Binding this site on 2-dehydro-3-deoxy-6-phosphogalactonate aldolase from Bacillota posed a problem of mixed chemistry. Nonpolar side chains lay among charged groups and exposed loop backbone, and a nanobody had to cover that surface while compensating for the water it displaced. All structures and binding effects described here were inferred by computation rather than observed.

The target sequence was: MKDFSKVTVILRGYNYDETRTVMEALVQSNIRAVEITLNTEGALEIIEKISKEYGDRVSVGAGTVKNLDDAKKAIKAGATFILTPIVVEKEVIDECKKNNVVSVVGAMSPTEVWWCYENGADIVKVFPAKSCGTSYIKDIKAPLGNIPIMAVGGVSKDNAKEFIKNGADYLGIGSSLFNKEDIVNKDIESLVKTLKELEKEIE

The starting nanobody, which had no reliably modelled pose, was: EVQLVESGGGLVQPGGSLRLSCAASGGIGSDDFMGWFRQAPGKEREFVAAILWGRGYTAYADSVKGRFTISADNSKNTAYLQMNSLKPEDTAVYYCAKLDAGYYTDWGQGTLVTVSS

Computed backbone of the complex, before any changes:
């Protein structure tokens, strides 16, 4: 996926104001994807508002998409990509393709990675990346080839470069990337500085 | 954050069975995973099995699929790993983990499983 952001920022449990604060920092960076998890209170409304306000500059996606119904609701709300926590039914992938929505499909084993790729996932999310070790993705790719992989789970500024070096094409990083107080206090400058530091690490 | 306590490890002959338990001291969300990892002496920790809490989705490392079964008892906040047809290669310290939204947040102390040939 040549235009999809290298880093996706994952927001779980953030309200609209907190999400908007993060968006104000993202638009000043080269990190241009945000995932709002569907288990967040009011997630579909937040996706809709944020997509309308920022969707021309940042890819706004839905996470914790577990089935076709979730995917349809997220797409209707304006999501341009989805992340699944699990291997989902092929119909979810097909629905994404029908609507020109990027599918990032969760997998934990090489067999699941292959299934996702073979069935048309745009990106395969390998989770839990840190706990499996930074060489795990390299080991998956050795027999399976150059599958587009997003490393998720324990990915941080400190290990991001190693994951990329070992074959991760994309990174999913949770809100622990940021100091929570910077979000609460709307300290956009500090959030942008954090994003720029991460960009430099993975250049 | 939760505290995780593993139990059920021990010495077993090849071909035998063990059941590991992981009791959690706090709430586990329906979108969290509980997982098992293992580390043999001199090797990196590796993924064994995970279950999506409350939803029944399970995943297994290819090396244990068909032999190990992960399950959960929500009323006891406990995950189980049933290990059948054990091999010397399964010898390791087994760790329970709670995984939230793409992050590991908590680890247990580990329980030793020894499969002697």
């Amino acid at each position: 996926m040549k235009d999809f952001s290298k880093v996706t920022v994952i927001l779980r449990g953030y309200n609209y104001d907190e999400t908007r604060t993060v968006m104000e920092a993202l638009v000043q960076s080269n990190i241009r994807a945000v995932e709002i998890t569907l288990n967040t209170e009011g997630a579909l409304e937040i996706i809709e508002k944020i997509s309308k306000e920022y969707g021309d500059r940042v890819s706004v996606g839905a996470g914790t998409v577990k089935n076709l119904d979730d995917a349809k609701k997220a797409i209707k709300a304006g999501a341009t990509f989805i992340l699944t926590p699990i291997v989902v039914e092929k119909e979810v992938i097909d629905e994404c393709k029908k609507n020109n929505v990027v599918s990032v499909v969760g997998a934990m084993s090489p067999t699941e990675v292959w299934w996702c790729y073979e069935n048309g996932a745009d990106i395969v999310k390998v989770f839990p990346a840190k706990s499996c070790g930074t060489s795990y993705i390299k080991d998956i790719k050795a027999p399976l080839g150059n599958i587009p992989i997003m490393a998720v789970g324990g990915v941080s500024k400190d290990n991001a470069k190693e994951f990329i070096k070992n074959g991760a094409d994309y990174l999913g990083i949770g809100s622990s990337l940021f100091n929570k107080e910077d979000i609460v206090n709307k300290d956009i400058e500090s959030l942008v500085k954090t994003l720029k530091e991460l960009e430099k690490e993975i250049e | 954050e939760v505290q995780l306590v593993e139990s059920g490890g021990g010495l077993v002959q090849p071909g035998g069975s063990l059941r590991l338990s992981c009791a959690a001291s706090g709430g586990i969300g329906s979108d969290d995973f509980m997982g098992w990892f293992r580390q043999a002496p001199g090797k990196e920790r590796e993924f064994v099995a995970a279950i999506l809490w409350g939803r029944g989705y399970t995943a297994y490392a290819d090396s244990v699929k068909g032999r190990f079964t992960i399950s959960a008892d929500n009323s006891k906040n406990t995950a189980y790993l049933q290990m059948n047809s054990l091999k010397p290669e399964d010898t390791a310290v087994y760790y329970c983990a709670k995984l939230d939204a793409g992050y590991y947040t908590d680890w247990g102390q580990g329980t030793l499983v020894t499969v002697s040939s």

Residues were numbered sequentially along each chain, not by an antibody scheme.

The first variant, with asparagine in place of Asp31 in CDR1 and phenylalanine in place of Tyr103 in CDR3, was expected to be a weaker binder than the start. It removed a charge and a hydroxyl, but neither design could be placed with confidence, so contacts offered no explanation.

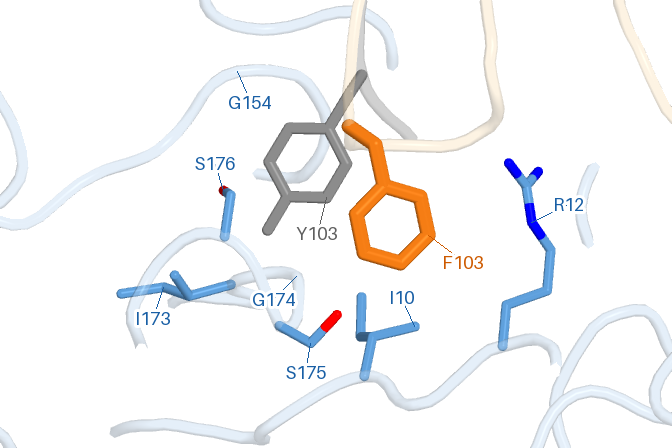
Phenylalanine in place of binder Tyr103, with target Arg12, Gly174 and Ser175 (old side chain gray, new orange, target residues blue). Throughout, dashed lines are the polar contacts of just the one model drawn; the discussion ignores those that don't recur across predictions.

With leucine in place of Asp32 in CDR1 and asparagine in place of Tyr57 in CDR2, predicted binding was weaker. The pose remained uncertain, and the start stayed the working design.

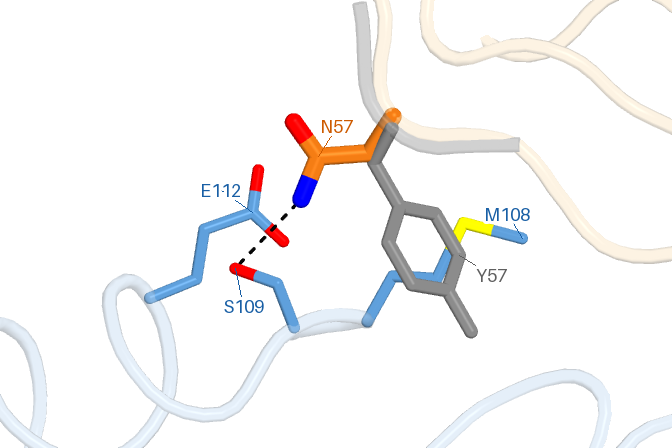
Asparagine in place of Tyr57, with target Met108, Ser109 and Glu112, the old binder overlaid on the new pose.

Leucine in place of both Arg55 in CDR2 and Gly102 in CDR3 was expected to enhance affinity greatly. A defined pose emerged, with Leu55 against target Lys66 and Leu102 against target Arg12. Both basic residues have aliphatic stems that suit leucine, and removing Arg55 may have relieved repulsion, although the two contributions could not be separated. Both mutations were carried forward.

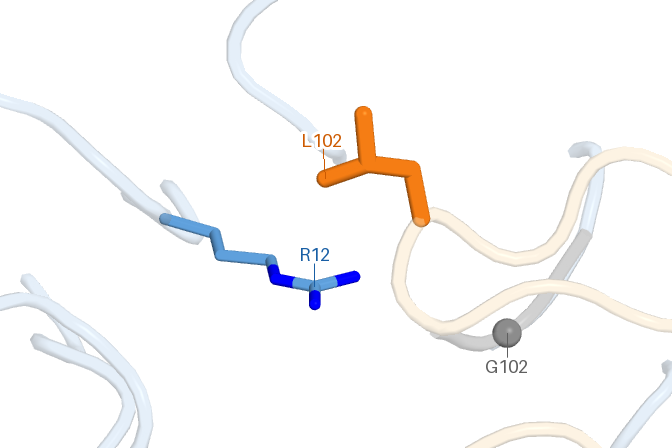
Leucine in place of Gly102, with target Arg12, the old binder overlaid on the new pose.

Leucine in place of Tyr57 and valine in place of Ala59, both in CDR2, made predicted binding much weaker. Tyr57 had rested on target Ile86 and hydrogen-bonded to target Glu112 and the Val87 backbone, while Ala59 had met target Met108. The variant had no dependable pose, perhaps because leucine lacked the hydroxyl or valine crowded the methionine.

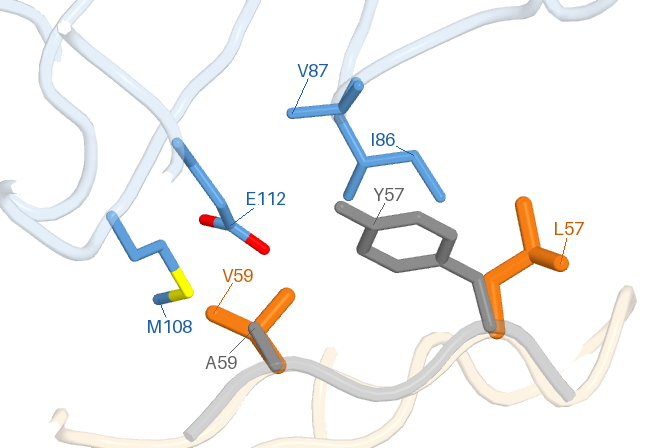
Leucine in place of Tyr57 and valine in place of Ala59, with target Ile86, Val87, Met108 and Glu112.

A variant with phenylalanine in place of Leu99 in CDR3 was expected to be a much stronger binder. Leucine had touched only target Pro128, whereas the ring also reached target Met108. This single mutation probably filled the nonpolar space between them more completely, and it entered the working design.

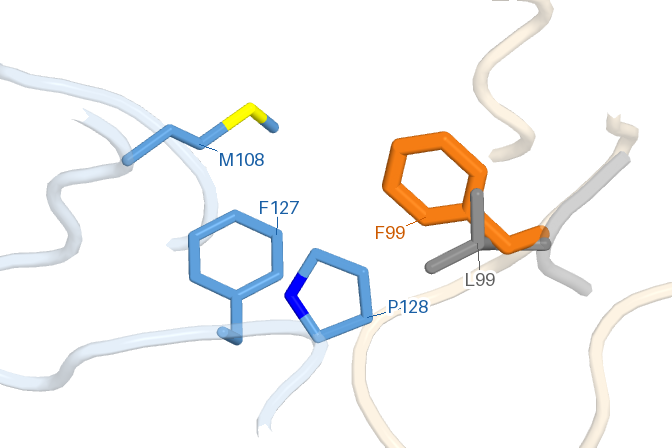
Phenylalanine in place of Leu99, with target Met108, Phe127 and Pro128.

Proline in place of Leu102 was expected to reduce affinity sharply. On the target, it kept contact with Ile10, exchanged Arg12 for Gly174, and formed backbone hydrogen bonds with Gly153 and Gly154. Binder Phe33 and Ala101 also gained contacts, but Phe99 lost target Met108. Proline may have reshaped CDR3 at a cost that the new interactions did not repay.

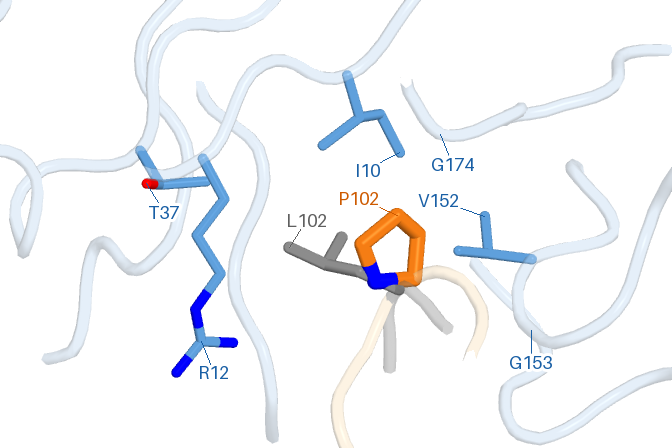
Proline in place of Leu102, with target Ile10, Arg12, Gly153 and Gly174.

For tyrosine in place of Thr58 in CDR2 and glutamate in place of Ala101 in CDR3, predicted binding was weaker. Neither residue at position 58 engaged the target consistently. Glu101 stayed against target Phe127 and gained a salt bridge to target Lys125 and a hydrogen bond to target Thr64. However, it lost alanine's backbone bond to target Gly153 and approached target Glu35, whose repulsion may have outweighed those gains.

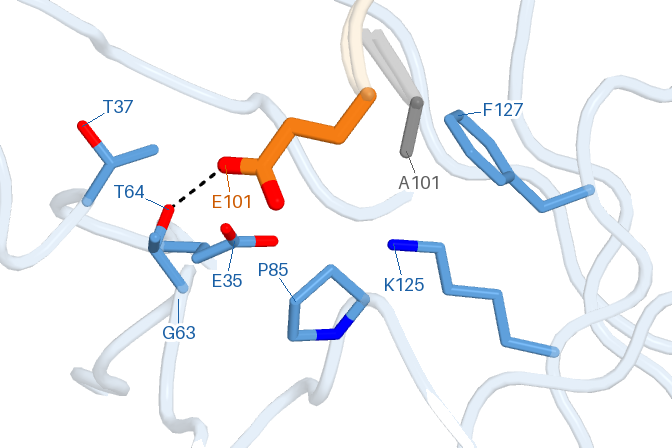
Glutamate in place of Ala101, with target Glu35, Thr64, Lys125 and Phe127.

Glutamine in place of both Phe33 in CDR1 and Leu102 was expected to give a far weaker binder. Phe33 had lain against target Pro85, Met108 and Phe127, and Leu102 against target Ile10 and Arg12. No reliable pose remained, suggesting that a polar amide substituted poorly at one or both positions.

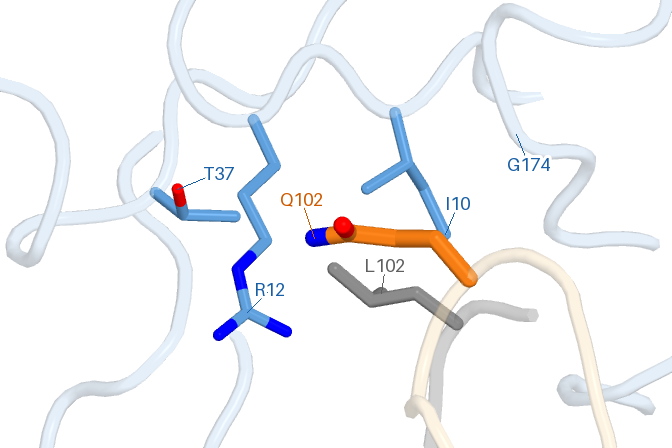
Glutamine in place of Leu102, with target Ile10 and Arg12.

Asparagine in place of Phe33, combined with phenylalanine in place of Thr105 in CDR3, left predicted binding much weaker. The pose became uncertain. Losing either the ring at position 33 or the threonine that had hydrogen-bonded to target Ser131 could have been responsible.

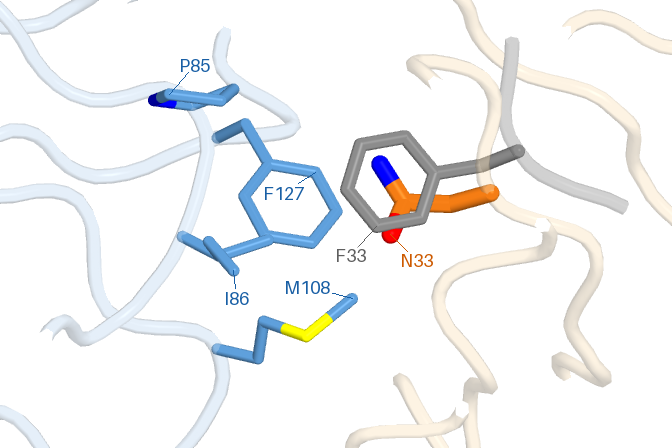
Asparagine in place of Phe33, with target Pro85, Met108 and Phe127.

Tryptophan in place of Tyr57 was expected to reduce affinity. The indole lay against target Ile86, Val87 and Glu112 but reproduced none of tyrosine's hydrogen bonds. Those bonds therefore appeared more valuable here than extra aromatic surface.

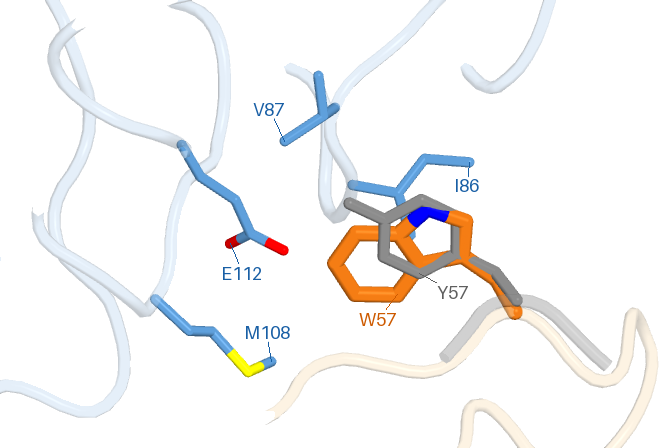
Tryptophan in place of Tyr57, with target Ile86, Val87 and Glu112.

With serine in place of Phe33 and glutamate in place of Ala101, predicted binding was far weaker. Glu101 again paired with target Lys125 while lying close to target Glu35, and Ser33 made no lasting contact. The drop exceeded that of the earlier glutamate variant, consistent with an added cost from vacating the nonpolar patch.

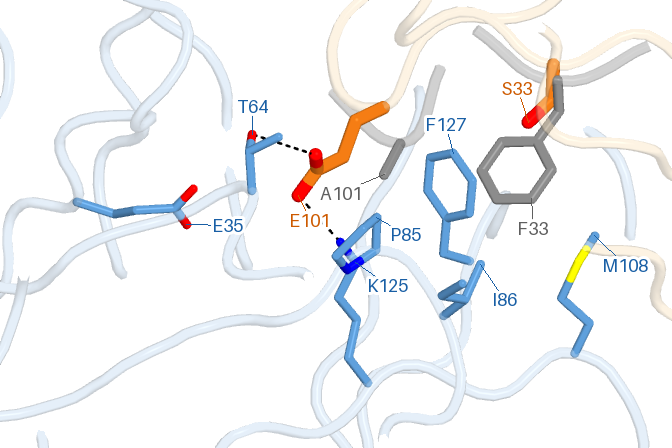
Serine in place of Phe33 and glutamate in place of Ala101, with target Glu35, Met108, Lys125 and Phe127.

Lysine in place of Asp31 and serine in place of Ala101 were together expected to reduce affinity greatly. Asp31 had formed a hydrogen bond to target Asn39 and a salt bridge to target Lys66; lysine instead lay against target Arg12, probably incurring repulsion. Ser101 retained target Phe127 but lost the bond to target Gly153. Binder Phe33 and Phe37 also parted from target Pro85 and Pro128, respectively.

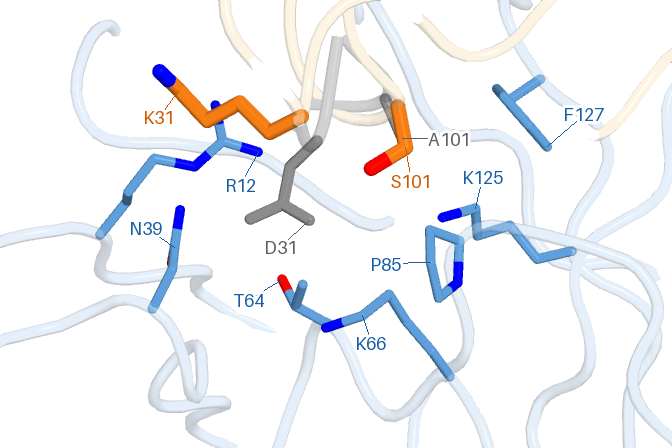
Lysine in place of Asp31 and serine in place of Ala101, with target Arg12, Asn39, Lys66 and Phe127.

The variant carrying arginine in place of Ala50 in CDR2 and asparagine in place of Tyr103 was expected to be a much weaker binder. Position 50 traded contact with target Met108 for a hydrogen bond to the target Phe127 backbone. Tyr103 had covered target Arg12 and Gly174 and hydrogen-bonded to target Ser175, whereas asparagine only grazed target Gly154 and Ser176. Binder Phe33 also lost target Met108, and Tyr57 its bond to target Glu112, possibly through crowding by arginine.

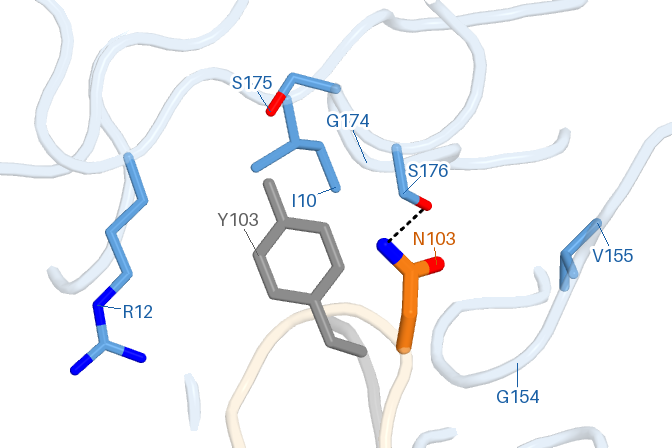
Asparagine in place of Tyr103, with target Arg12, Gly154, Gly174, Ser175 and Ser176.

With tryptophan in place of Phe33 and aspartate in place of Tyr104 in CDR3, predicted binding was stronger. Trp33 kept target Met108 and Phe127 and reached Ile86 instead of Pro85. Asp104 formed a salt bridge with target Lys130, where tyrosine had lacked a steady partner, and binder Asp31 added packing against target Asn39. The larger ring, the charge pair or both may have helped, and both mutations were retained.

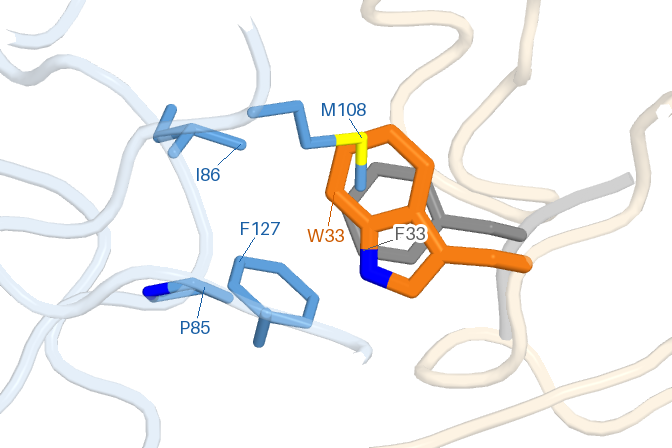
Tryptophan in place of Phe33, with target Pro85, Ile86, Met108 and Phe127.

Glutamine in place of Asp31, with arginine in place of Leu52 in CDR2, was expected to reduce affinity substantially. The variant could not be positioned reliably. It removed the charge paired with target Lys66 and introduced a long cation where leucine had brushed target Ile86, either of which could have been disruptive.

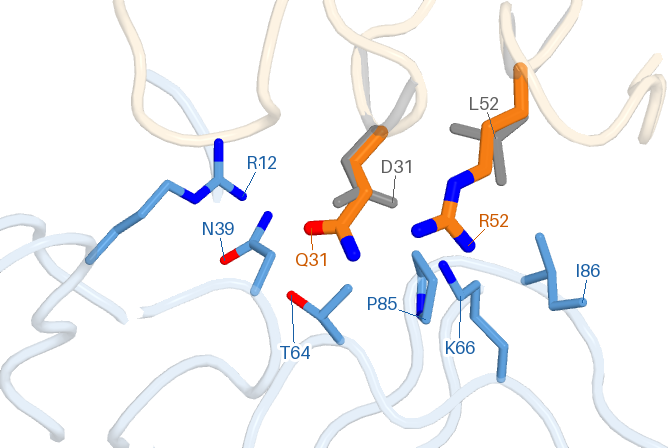
Glutamine in place of Asp31 and arginine in place of Leu52, overlaid on the earlier pose with target Asn39, Lys66 and Ile86.

Asparagine in place of Asp31 and arginine in place of Trp33 gave far weaker predicted binding. No convincing pose was obtained. Asparagine could not preserve the salt bridge, and arginine presumably matched poorly the nonpolar surface that tryptophan had covered.

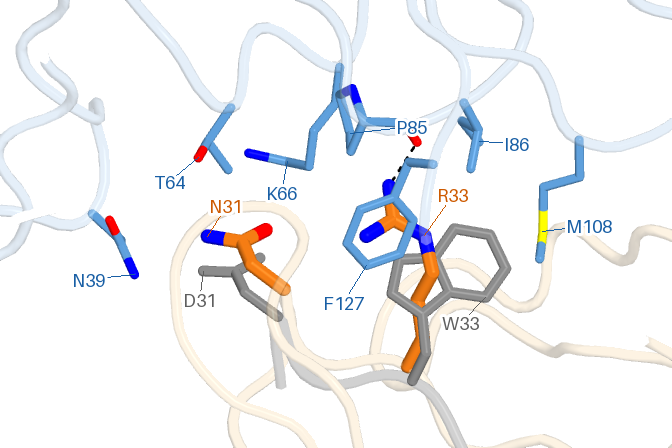
Asparagine in place of Asp31 and arginine in place of Trp33, with target Lys66, Ile86, Met108 and Phe127.

The best design thus carried Trp33, Leu55, Phe99, Leu102 and Asp104. It had a confidently modelled interface and was expected to be a much stronger binder than the start.

Its sequence was: EVQLVESGGGLVQPGGSLRLSCAASGGIGSDDWMGWFRQAPGKEREFVAAILWGLGYTAYADSVKGRFTISADNSKNTAYLQMNSLKPEDTAVYYCAKFDALYDTDWGQGTLVTVSS

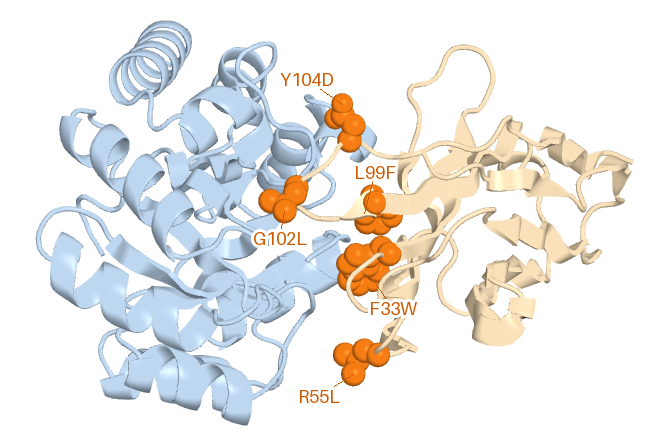
The whole final complex, with the target pale blue, the binder pale orange and side chains differing from the start as orange spheres.

Overall, the predictions favored aromatic rings at binder positions 33 and 99 over the target patch formed by Ile86, Met108, Phe127 and Pro128, supported by framework Phe37 and Phe47. They also favored leucine at 102 against target Ile10 and Arg12, and tyrosine at 57 for combined packing and hydrogen bonding. Aspartates at 31 and 104 complemented target Lys66 and Lys130, and alanine appeared to suit 50, 59 and 101, although these preferences rested on paired mutations. The changes to avoid were proline at 102, loss of the hydroxyl at 57 and, again from paired mutations, nonaromatic polar residues at 33 and charges placed beside like charges on the target.